Interviewer: The target is a bifunctional (p)ppGpp synthetase/guanosine-3',5'-bis(diphosphate) 3'-pyrophosphohydrolase from a Candidatus Brocadiia bacterium, possibly just one domain: MTKFFFFSNLKNMNIEALVDLLHHGQMRKTGEPYTSHLYAVRNILIEEGINDKAILESALLHDTLEDSDITREYLSLWFGNQVAGIVEAVTKSPSWNTSYCRMKSNLSEMQLAWIKYPEAILVKMADRLHNLRTIQGLPPHKWPLYLEETKTHLLPLFSQIMNNRLVRCLSFLAVMESLLSKLQQEIKKIEKSF

The starting binder is a nanobody, numbered sequentially along its chain: QVQLQESGGGLVQAGGSLRLSCAASGNINSSYAMGWYRQAPGKEREFVAGIRGDETRYADSVKGRFTISRDNAKNTVYLQMNSLKPEDTAVYYCAAADLAKLGLYWGQGTQVTVSS

The two are predicted to dock like this:
């Protein structure tokens, strides 16, 4: 029952209504709906000047493959192959705070996915920036590990991929550079609060 | 419950054309997304074309050569495949998605073989 959707207007459902349905009842520790994070990630990209429909849709959908029964094929049928590819590439992002061995085994696969769908880098940068801006949702004893993961592992990986010849030709490279700078600034801000 | 049956596959020479059909049993309305996927031996299944309402989408590899269309009166979706190439050889699967169920219904597949 809870996996099924009974709205009569499904033909013209916008992406926000779908996202609200998929995450219904899911909350952040600060008490707002989980979807507020997804909208904030999209808004960060809009504020940086991103207008591309596929990138903005992918920002809203970036947790669906991880958090729901939705498949890549479902995403491609509804939103197209570019959105499905971006969301899949974001889903392949490494997590150093859960398993270092798992991260090592998937690193080359992740790098290939991000080179194929470099829009995933934009989405991941905006996602991480929002999480840093809302770091008070984590217990304070976890802040140093989260900052270390970002500063020591994730940002160097972004920089490495941004030096790839195919990525350096992209029209949104300047946005990646702006977001990287904002991520660095946010880390320094949090470190000063220690 | 929805069942999907593909037809129209076969052997064709490179440069030729085929039209695939996918008949749906059950009550499929215009709110369903429907489309085609294909899988060559030893490769992953890949998206080919989709239709939702009046909106169509195509994989880059088939854009300009393939056309998807829908006849709601017959509960049937079509894939017109023109200028076929040997790399189009695959089993073609019809798929349908109902947003309310958050999943896909699949057909059993129809073989398309393009000879050089």
């Amino acid at each position: 029952m809870t996996k099924f959707f009974f709205f009569s207007n499904l033909k013209n459902m916008n992406i926000e209504a779908l996202v609200d349905l998929l995450h219904h009842g899911q909350m952040r520790k600060t008490g707002e709906p989980y979807t507020s994070h997804l909208y904030a990630v999209r808004n960060i990209l809009i504020e940086e000047g991103i207008n591309d429909k596929a990138i903005l849709e992918s920002a809203l959908l970036h947790d669906t493959l991880e958090d729901s029964d939705i498949t890549r094929e479902y995403l491609s049928l509804w939103f197209g192959n570019q959105v499905a590819g971006i969301v899949e590439a974001v889903t392949k992002s490494p997590s150093w705070n859960t398993s270092y061995c798992r991260m090592k085994s998937n690193l080359s696969e992740m790098q290939l996915a991000w080179i194929k769908y470099p829009e995933a880098i934009l989405v991941k940068m905006a996602d991480r920036l929002h999480n840093l801006r809302t770091i008070q949702g984590l217990p304070p004893h976890k802040w140093p590990l989260y900052l270390e993961e970002t500063k020591t592992h994730l940002l160097p990986l972004f920089s490495q991929i941004m030096n790839n010849r195919l990525v350096r030709c992209l029209s949104f490279l300047a946005v990646m550079e702006s977001l990287l700078s904002k991520l660095q600034q946010e880390i320094k801000k949090i470190e000063k609060s220690f | 419950q929805v069942q999907l049956q593909e037809s129209g596959g076969g052997l064709v020479q490179a440069g030729g054309s085929l039209r695939l059909s996918c008949a749906a049993s059950g009550n499929i309305n215009s709110s369903y997304a429907m489309g085609w996927y294909r899988q060559a031996p030893g490769k992953e299944r890949e998206f080919v074309a989709g239709i939702r309402g009046d909106e169509t989408r195509y994989a880059d590899s088939v854009k300009g050569r393939f056309t998807i269309s829908r006849d709601n009166a017959k509960n049937t979706v079509y894939l017109q495949m023109n200028s076929l190439k040997p790399e189009d050889t695959a089993v073609y699967y019809c798929a349908a998605a109902d947003l309310a169920k958050l999943g896909l219904y699949w057909g059993q597949g129809t073989q398309v073989t393009v000879s050089s």

Where do they meet?

Designer: Mainly along the target's helical stretch from E73 to F79, with L18, L22 and loop residues nearby. The nanobody uses all three CDRs and part of its framework. Every structure and binding effect here is computed, so however reasonable it sounds, none is a measurement.

Interviewer: Each mutant is compared with the parent sequence, the best design so far. What does R57N do in CDR2?

Designer: R57 lies against target F79 and G80 and hydrogen-bonds to the F79 backbone, but sits near the like-charged K53. The mutant is predicted to bind better and becomes the parent sequence. N57 keeps only the G80 contact, while binder R52 gains a hydrogen bond to the target's W78 backbone. Relief of charge repulsion may contribute.

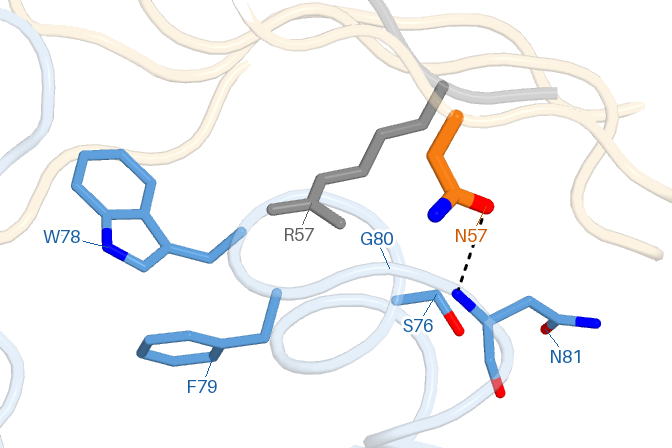
R57N near target F79 and G80, with the old side chain gray, the new one orange and target residues blue. The close-ups each come from a single predicted structure, whose polar contacts are dashed; the text counts only contacts that most of the models share.

Interviewer: And L99M/L102I, in CDR3?

Designer: L99 touches target M13, L18 and W78, and L102 touches L22 and I70. Predicted binding is about the same, so the parent stays. Both replacements keep those partners and add a contact, but binder D54 loses a salt bridge to target K11. These look like equivalent hydrophobic residues.

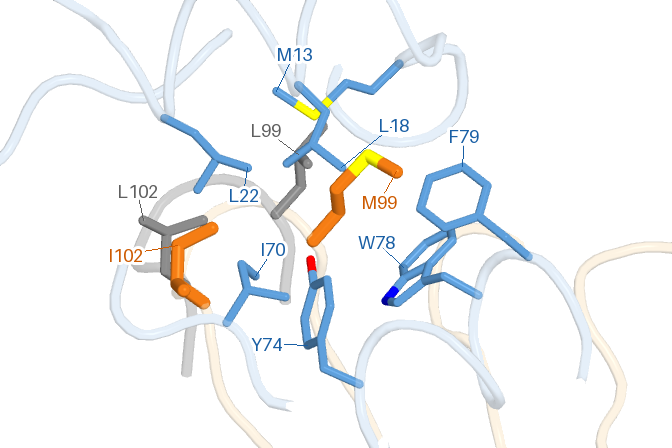
L99M/L102I among target M13, L18, L22, I70 and W78.

Interviewer: What about L99F, putting a ring against the same M13, L18 and W78?

Designer: It is expected to bind much like the parent, which we keep. F99 retains all three partners, and a backbone hydrogen bond to target Y74 shifts from binder D98 to F99. The ring apparently fits without adding anything.

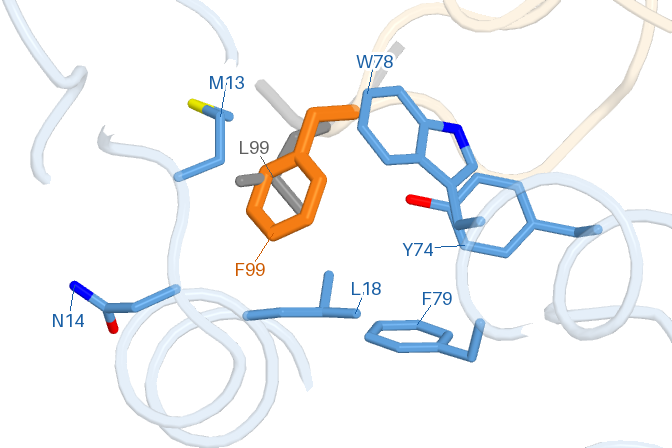
L99F beside target M13, L18 and W78.

Interviewer: How does Y32G fare in CDR1?

Designer: Y32 has no consistent target contact. This mutant is expected to be a stronger binder, and we carry it forward. G32 merely grazes target L10, but binder F47 now reaches target G80, and R52 reaches F79, while L99 leaves L18. Removing the ring may let the nanobody settle differently.

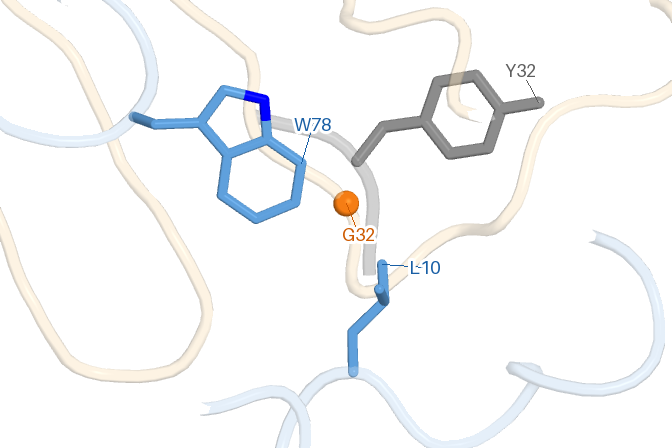
Y32G with target L10 and W78.

Interviewer: L102K puts a charge where leucine meets target L22 and I70. What happens?

Designer: Predicted binding hardly changes, and the parent stands. Lysine keeps both contacts, hydrogen-bonds to the L22 backbone and forms a salt bridge with target D67. Its long carbon chain probably substitutes for leucine, with the exposed polar bonds worth little.

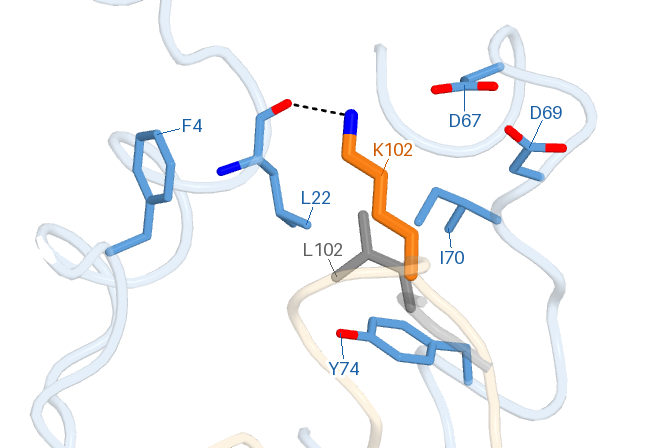
L102K near target L22, D67 and I70.

Interviewer: And shortening the side chain with L99A?

Designer: In the current parent, L99 rests against target W78. The mutant is predicted to bind worse and is dropped. Alanine touches target L10 instead, and binder R45 loses a salt bridge with target E73. A methyl group seems too short to cover W78.

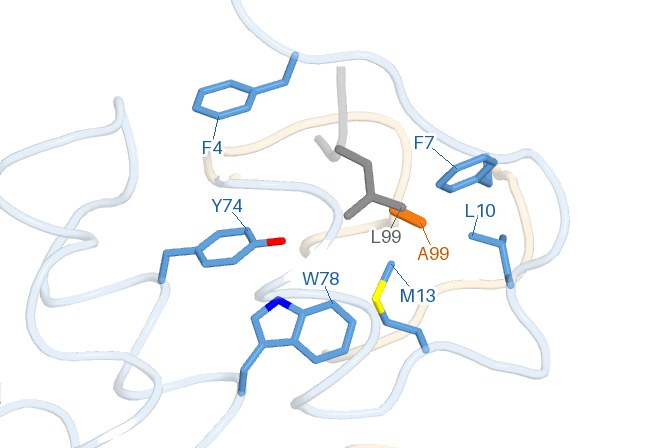
L99A with target L10 and W78.

Interviewer: What does G32F do, given that glycine only brushes target L10?

Designer: We expect a weaker binder, so glycine stays. F32 finds no lasting partner, and the binder's F47 and R52 lose target G80 and F79. Tyrosine lacked those contacts too, suggesting that a ring here disturbs the fit.

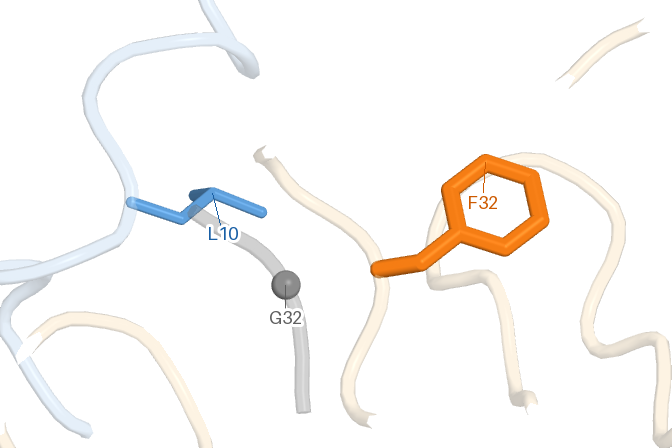
G32F near target L10.

Interviewer: How does L99F behave in this parent, where leucine touches W78?

Designer: This time it is predicted to bind worse, and is set aside. The ring meets target F7 instead of W78, and the G80 and F79 contacts disappear. The parents differ only by Y32G, so what position 99 tolerates appears to depend on CDR1.

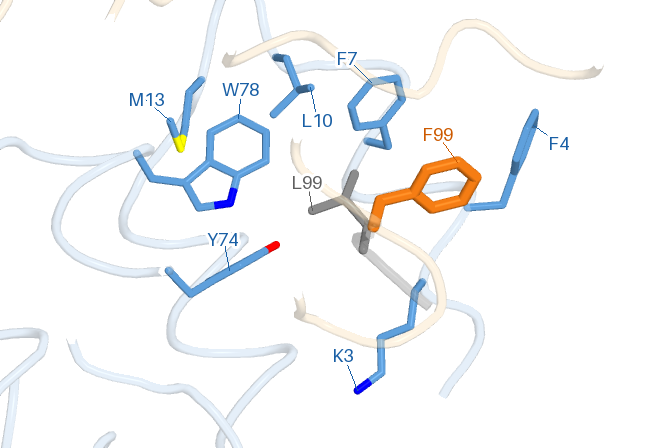
L99F with target F7 and W78.

Interviewer: What about A95I, at the base of CDR3?

Designer: A95 is in glancing contact with target L77. The mutant is expected to be a far weaker binder, and we reject it. Isoleucine presses on L77, but binder Y37 loses both its contact and its backbone hydrogen bond there, and the R45 bridge to target E73 goes. The extra bulk probably displaces the helix from the framework.

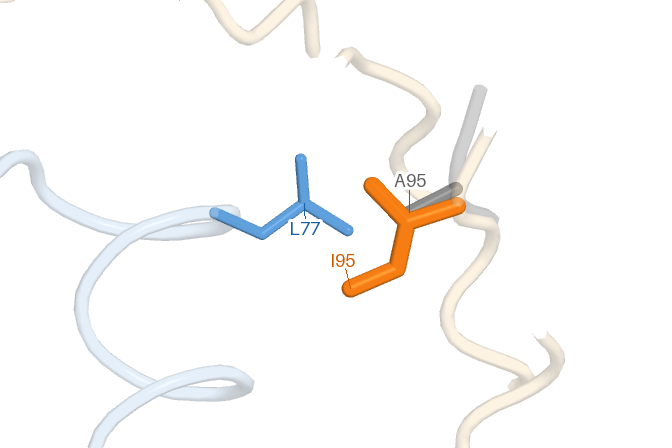
A95I beside target L77.

Interviewer: And A100Y/L104M, also in CDR3?

Designer: A100 has no regular partner, while L104 lies against target E73, Y74 and L77. The pair is predicted to bind worse and is not kept. Y100 skims target L21 and M104 keeps leucine's partners, yet binder Y37, F47 and R52 each lose a contact. Neither mutation can be blamed individually.

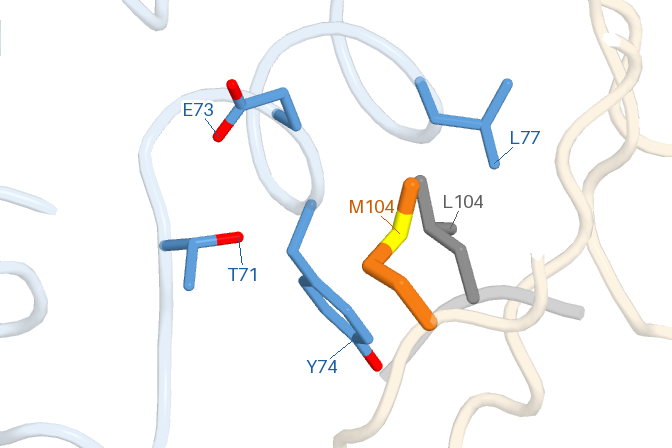
L104M against target E73, Y74 and L77.

Interviewer: Does L102R differ from leucine against target L22 and I70?

Designer: Not appreciably in predicted binding, so the parent is unchanged. Like lysine, arginine keeps both contacts and hydrogen-bonds to the L22 backbone. The position seems to accept charge on a long side chain.

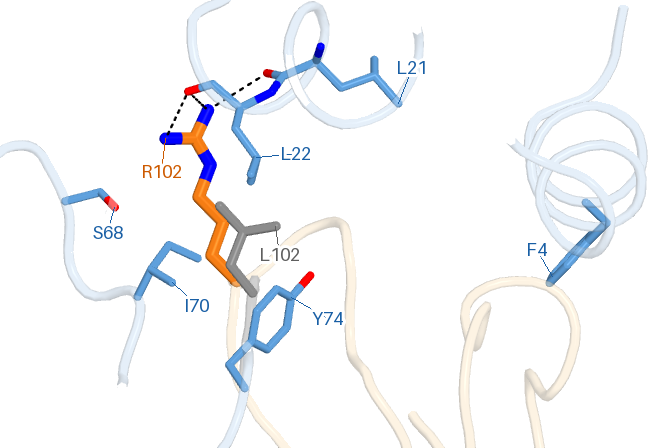
L102R near target L22 and I70.

Interviewer: What comes of S30N/A97N?

Designer: S30, in CDR1, grazes target L10, and A97, in CDR3, nestles against Y74 and W78. A weaker binder is expected, and both mutations are discarded. N30 still only grazes L10. N97 adds a hydrogen bond to Y74, but binder R52 loses target F79. Burying an amide between rings may be costly, though this pair cannot establish that.

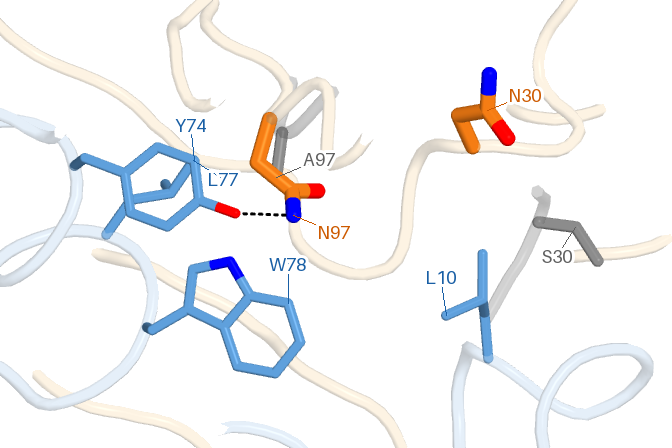
S30N/A97N with target L10, Y74 and W78.

Interviewer: And N29D, where CDR1 lightly touches target F7 and L10?

Designer: It is predicted to bind about as well as the parent, which remains. D29 only brushes L10, so the charge probably stays in solvent.

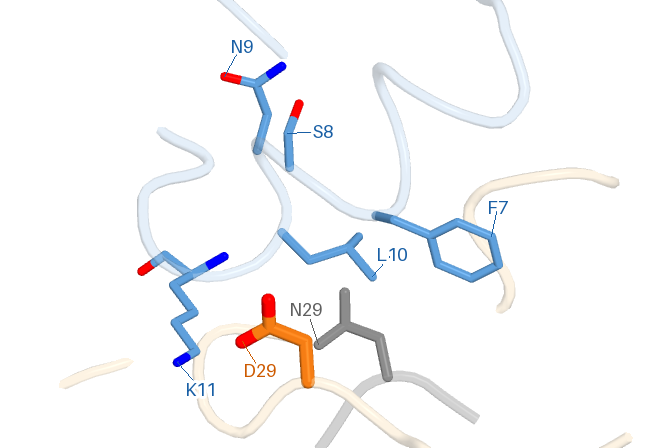
N29D near target F7 and L10.

Interviewer: What about M34Y, in the same loop?

Designer: M34 makes only marginal contact with target L77. The mutant is predicted to bind far worse, so methionine stays. Tyrosine gains nothing, while binder Y37 loses its hold on L77 and R45 its bridge to E73, as with A95I. This position usually points into the nanobody's core, so the ring may distort the binding face from within.

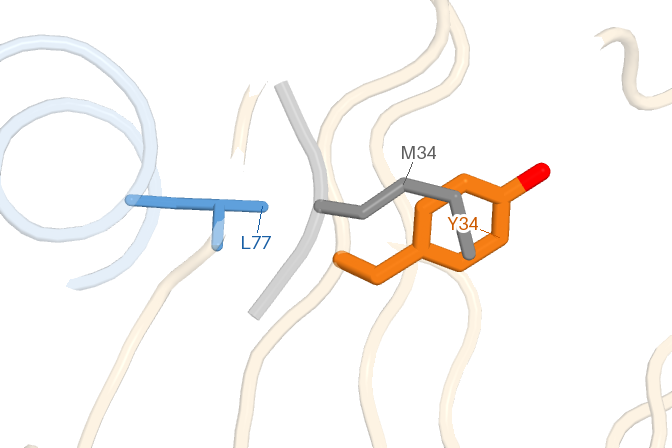
M34Y near target L77.

Interviewer: Next door, what does A33D do?

Designer: A33 sits against target L77 and W78. We expect a much weaker binder and keep alanine. The mutant cannot be placed reliably on the target, so its contacts are unknown. A carboxylate would plausibly be hard to bury against those hydrophobic side chains.

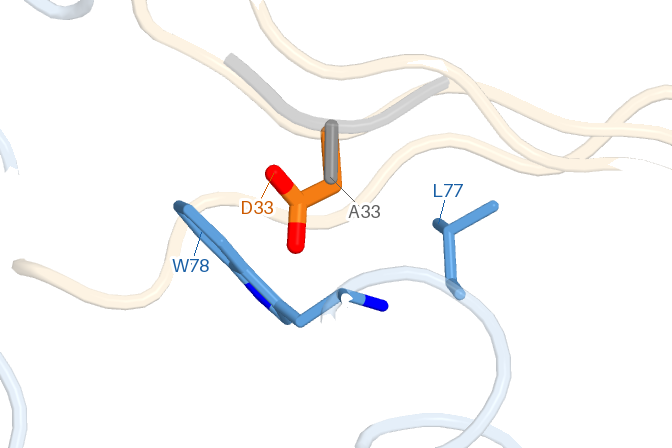
A33D laid onto the parent's pose, with target L77 and W78.

Interviewer: How about S31I/L102K?

Designer: S31, in CDR1, skims target L10 and K11, and L102 touches L22 and I70. This mutant is predicted to bind better and becomes the parent sequence. I31 reaches target F7, K102 keeps leucine's partners and bonds to the L22 backbone, and binder R52 gains a salt bridge with target E57. Since L102K alone was neutral, the gain probably comes from I31's hydrophobic contact or from the combination.

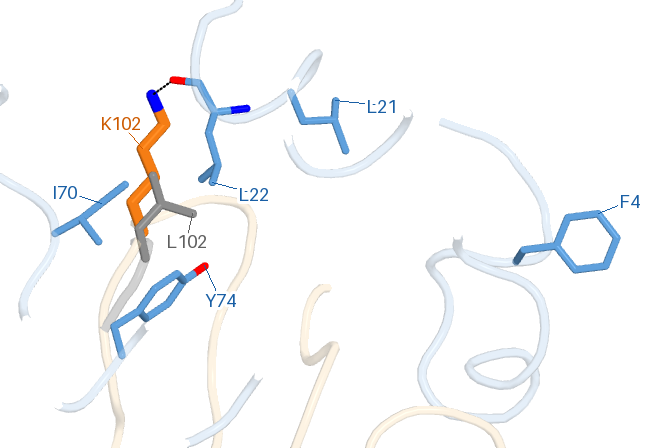
L102K beside target L22 and I70.

Interviewer: And G103K, where CDR3 just brushes target Y74?

Designer: Predicted binding is essentially unchanged, and we keep glycine. Lysine also only brushes Y74, presumably pointing into solvent.

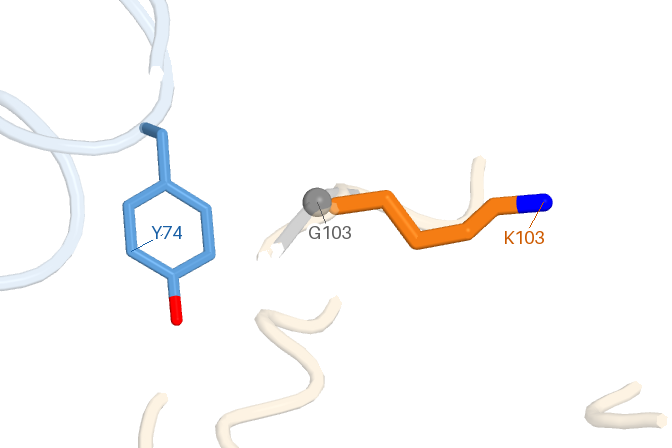
G103K near target Y74.

Interviewer: Which design is best overall?

Designer: The one carrying S31I/Y32G/R57N/L102K. It has a confidently modelled interface and is expected to be a far stronger binder than the start: QVQLQESGGGLVQAGGSLRLSCAASGNINSIGAMGWYRQAPGKEREFVAGIRGDETNYADSVKGRFTISRDNAKNTVYLQMNSLKPEDTAVYYCAAADLAKKGLYWGQGTQVTVSS

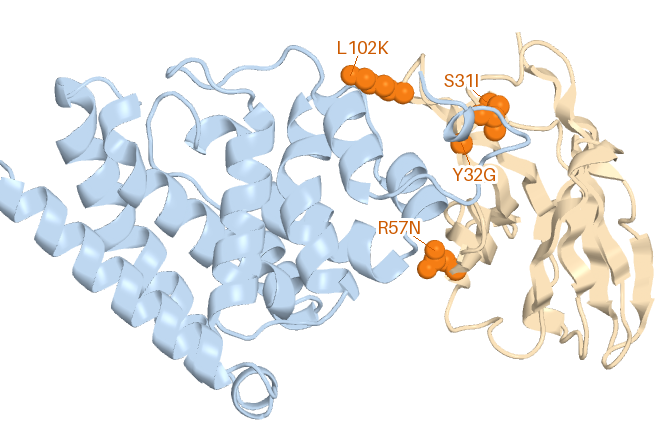
The final complex, with the target pale blue, the binder pale orange and side chains that differ from the start as orange spheres.

Interviewer: What does this target want from a binder?

Designer: The predictions favor a close fit around its E73 to F79 helix. Binder Y37 hydrogen-bonds to that backbone, R45 pairs with target E73, F47 covers S76 through N81, and R52 engages W78, F79 and E57. Small alanines suit binder positions 33 and 95, and probably 97. Leucine at 99 covers target W78, and leucine at 104 meets E73 and Y74.

Around that core, they favor glycine at binder position 32, neutral asparagine over arginine at 57 near target K53, and probably a hydrophobic residue at 31 for target F7. Position 102 takes hydrophobic or long basic side chains, and 29 and 103 tolerate the charges tried. Avoid a negative charge at 33, rings at 32, extra bulk at 34 or 95, and alanine or, alongside G32, phenylalanine at 99. New contacts seem to be worth little if they loosen the framework's hold on the helix.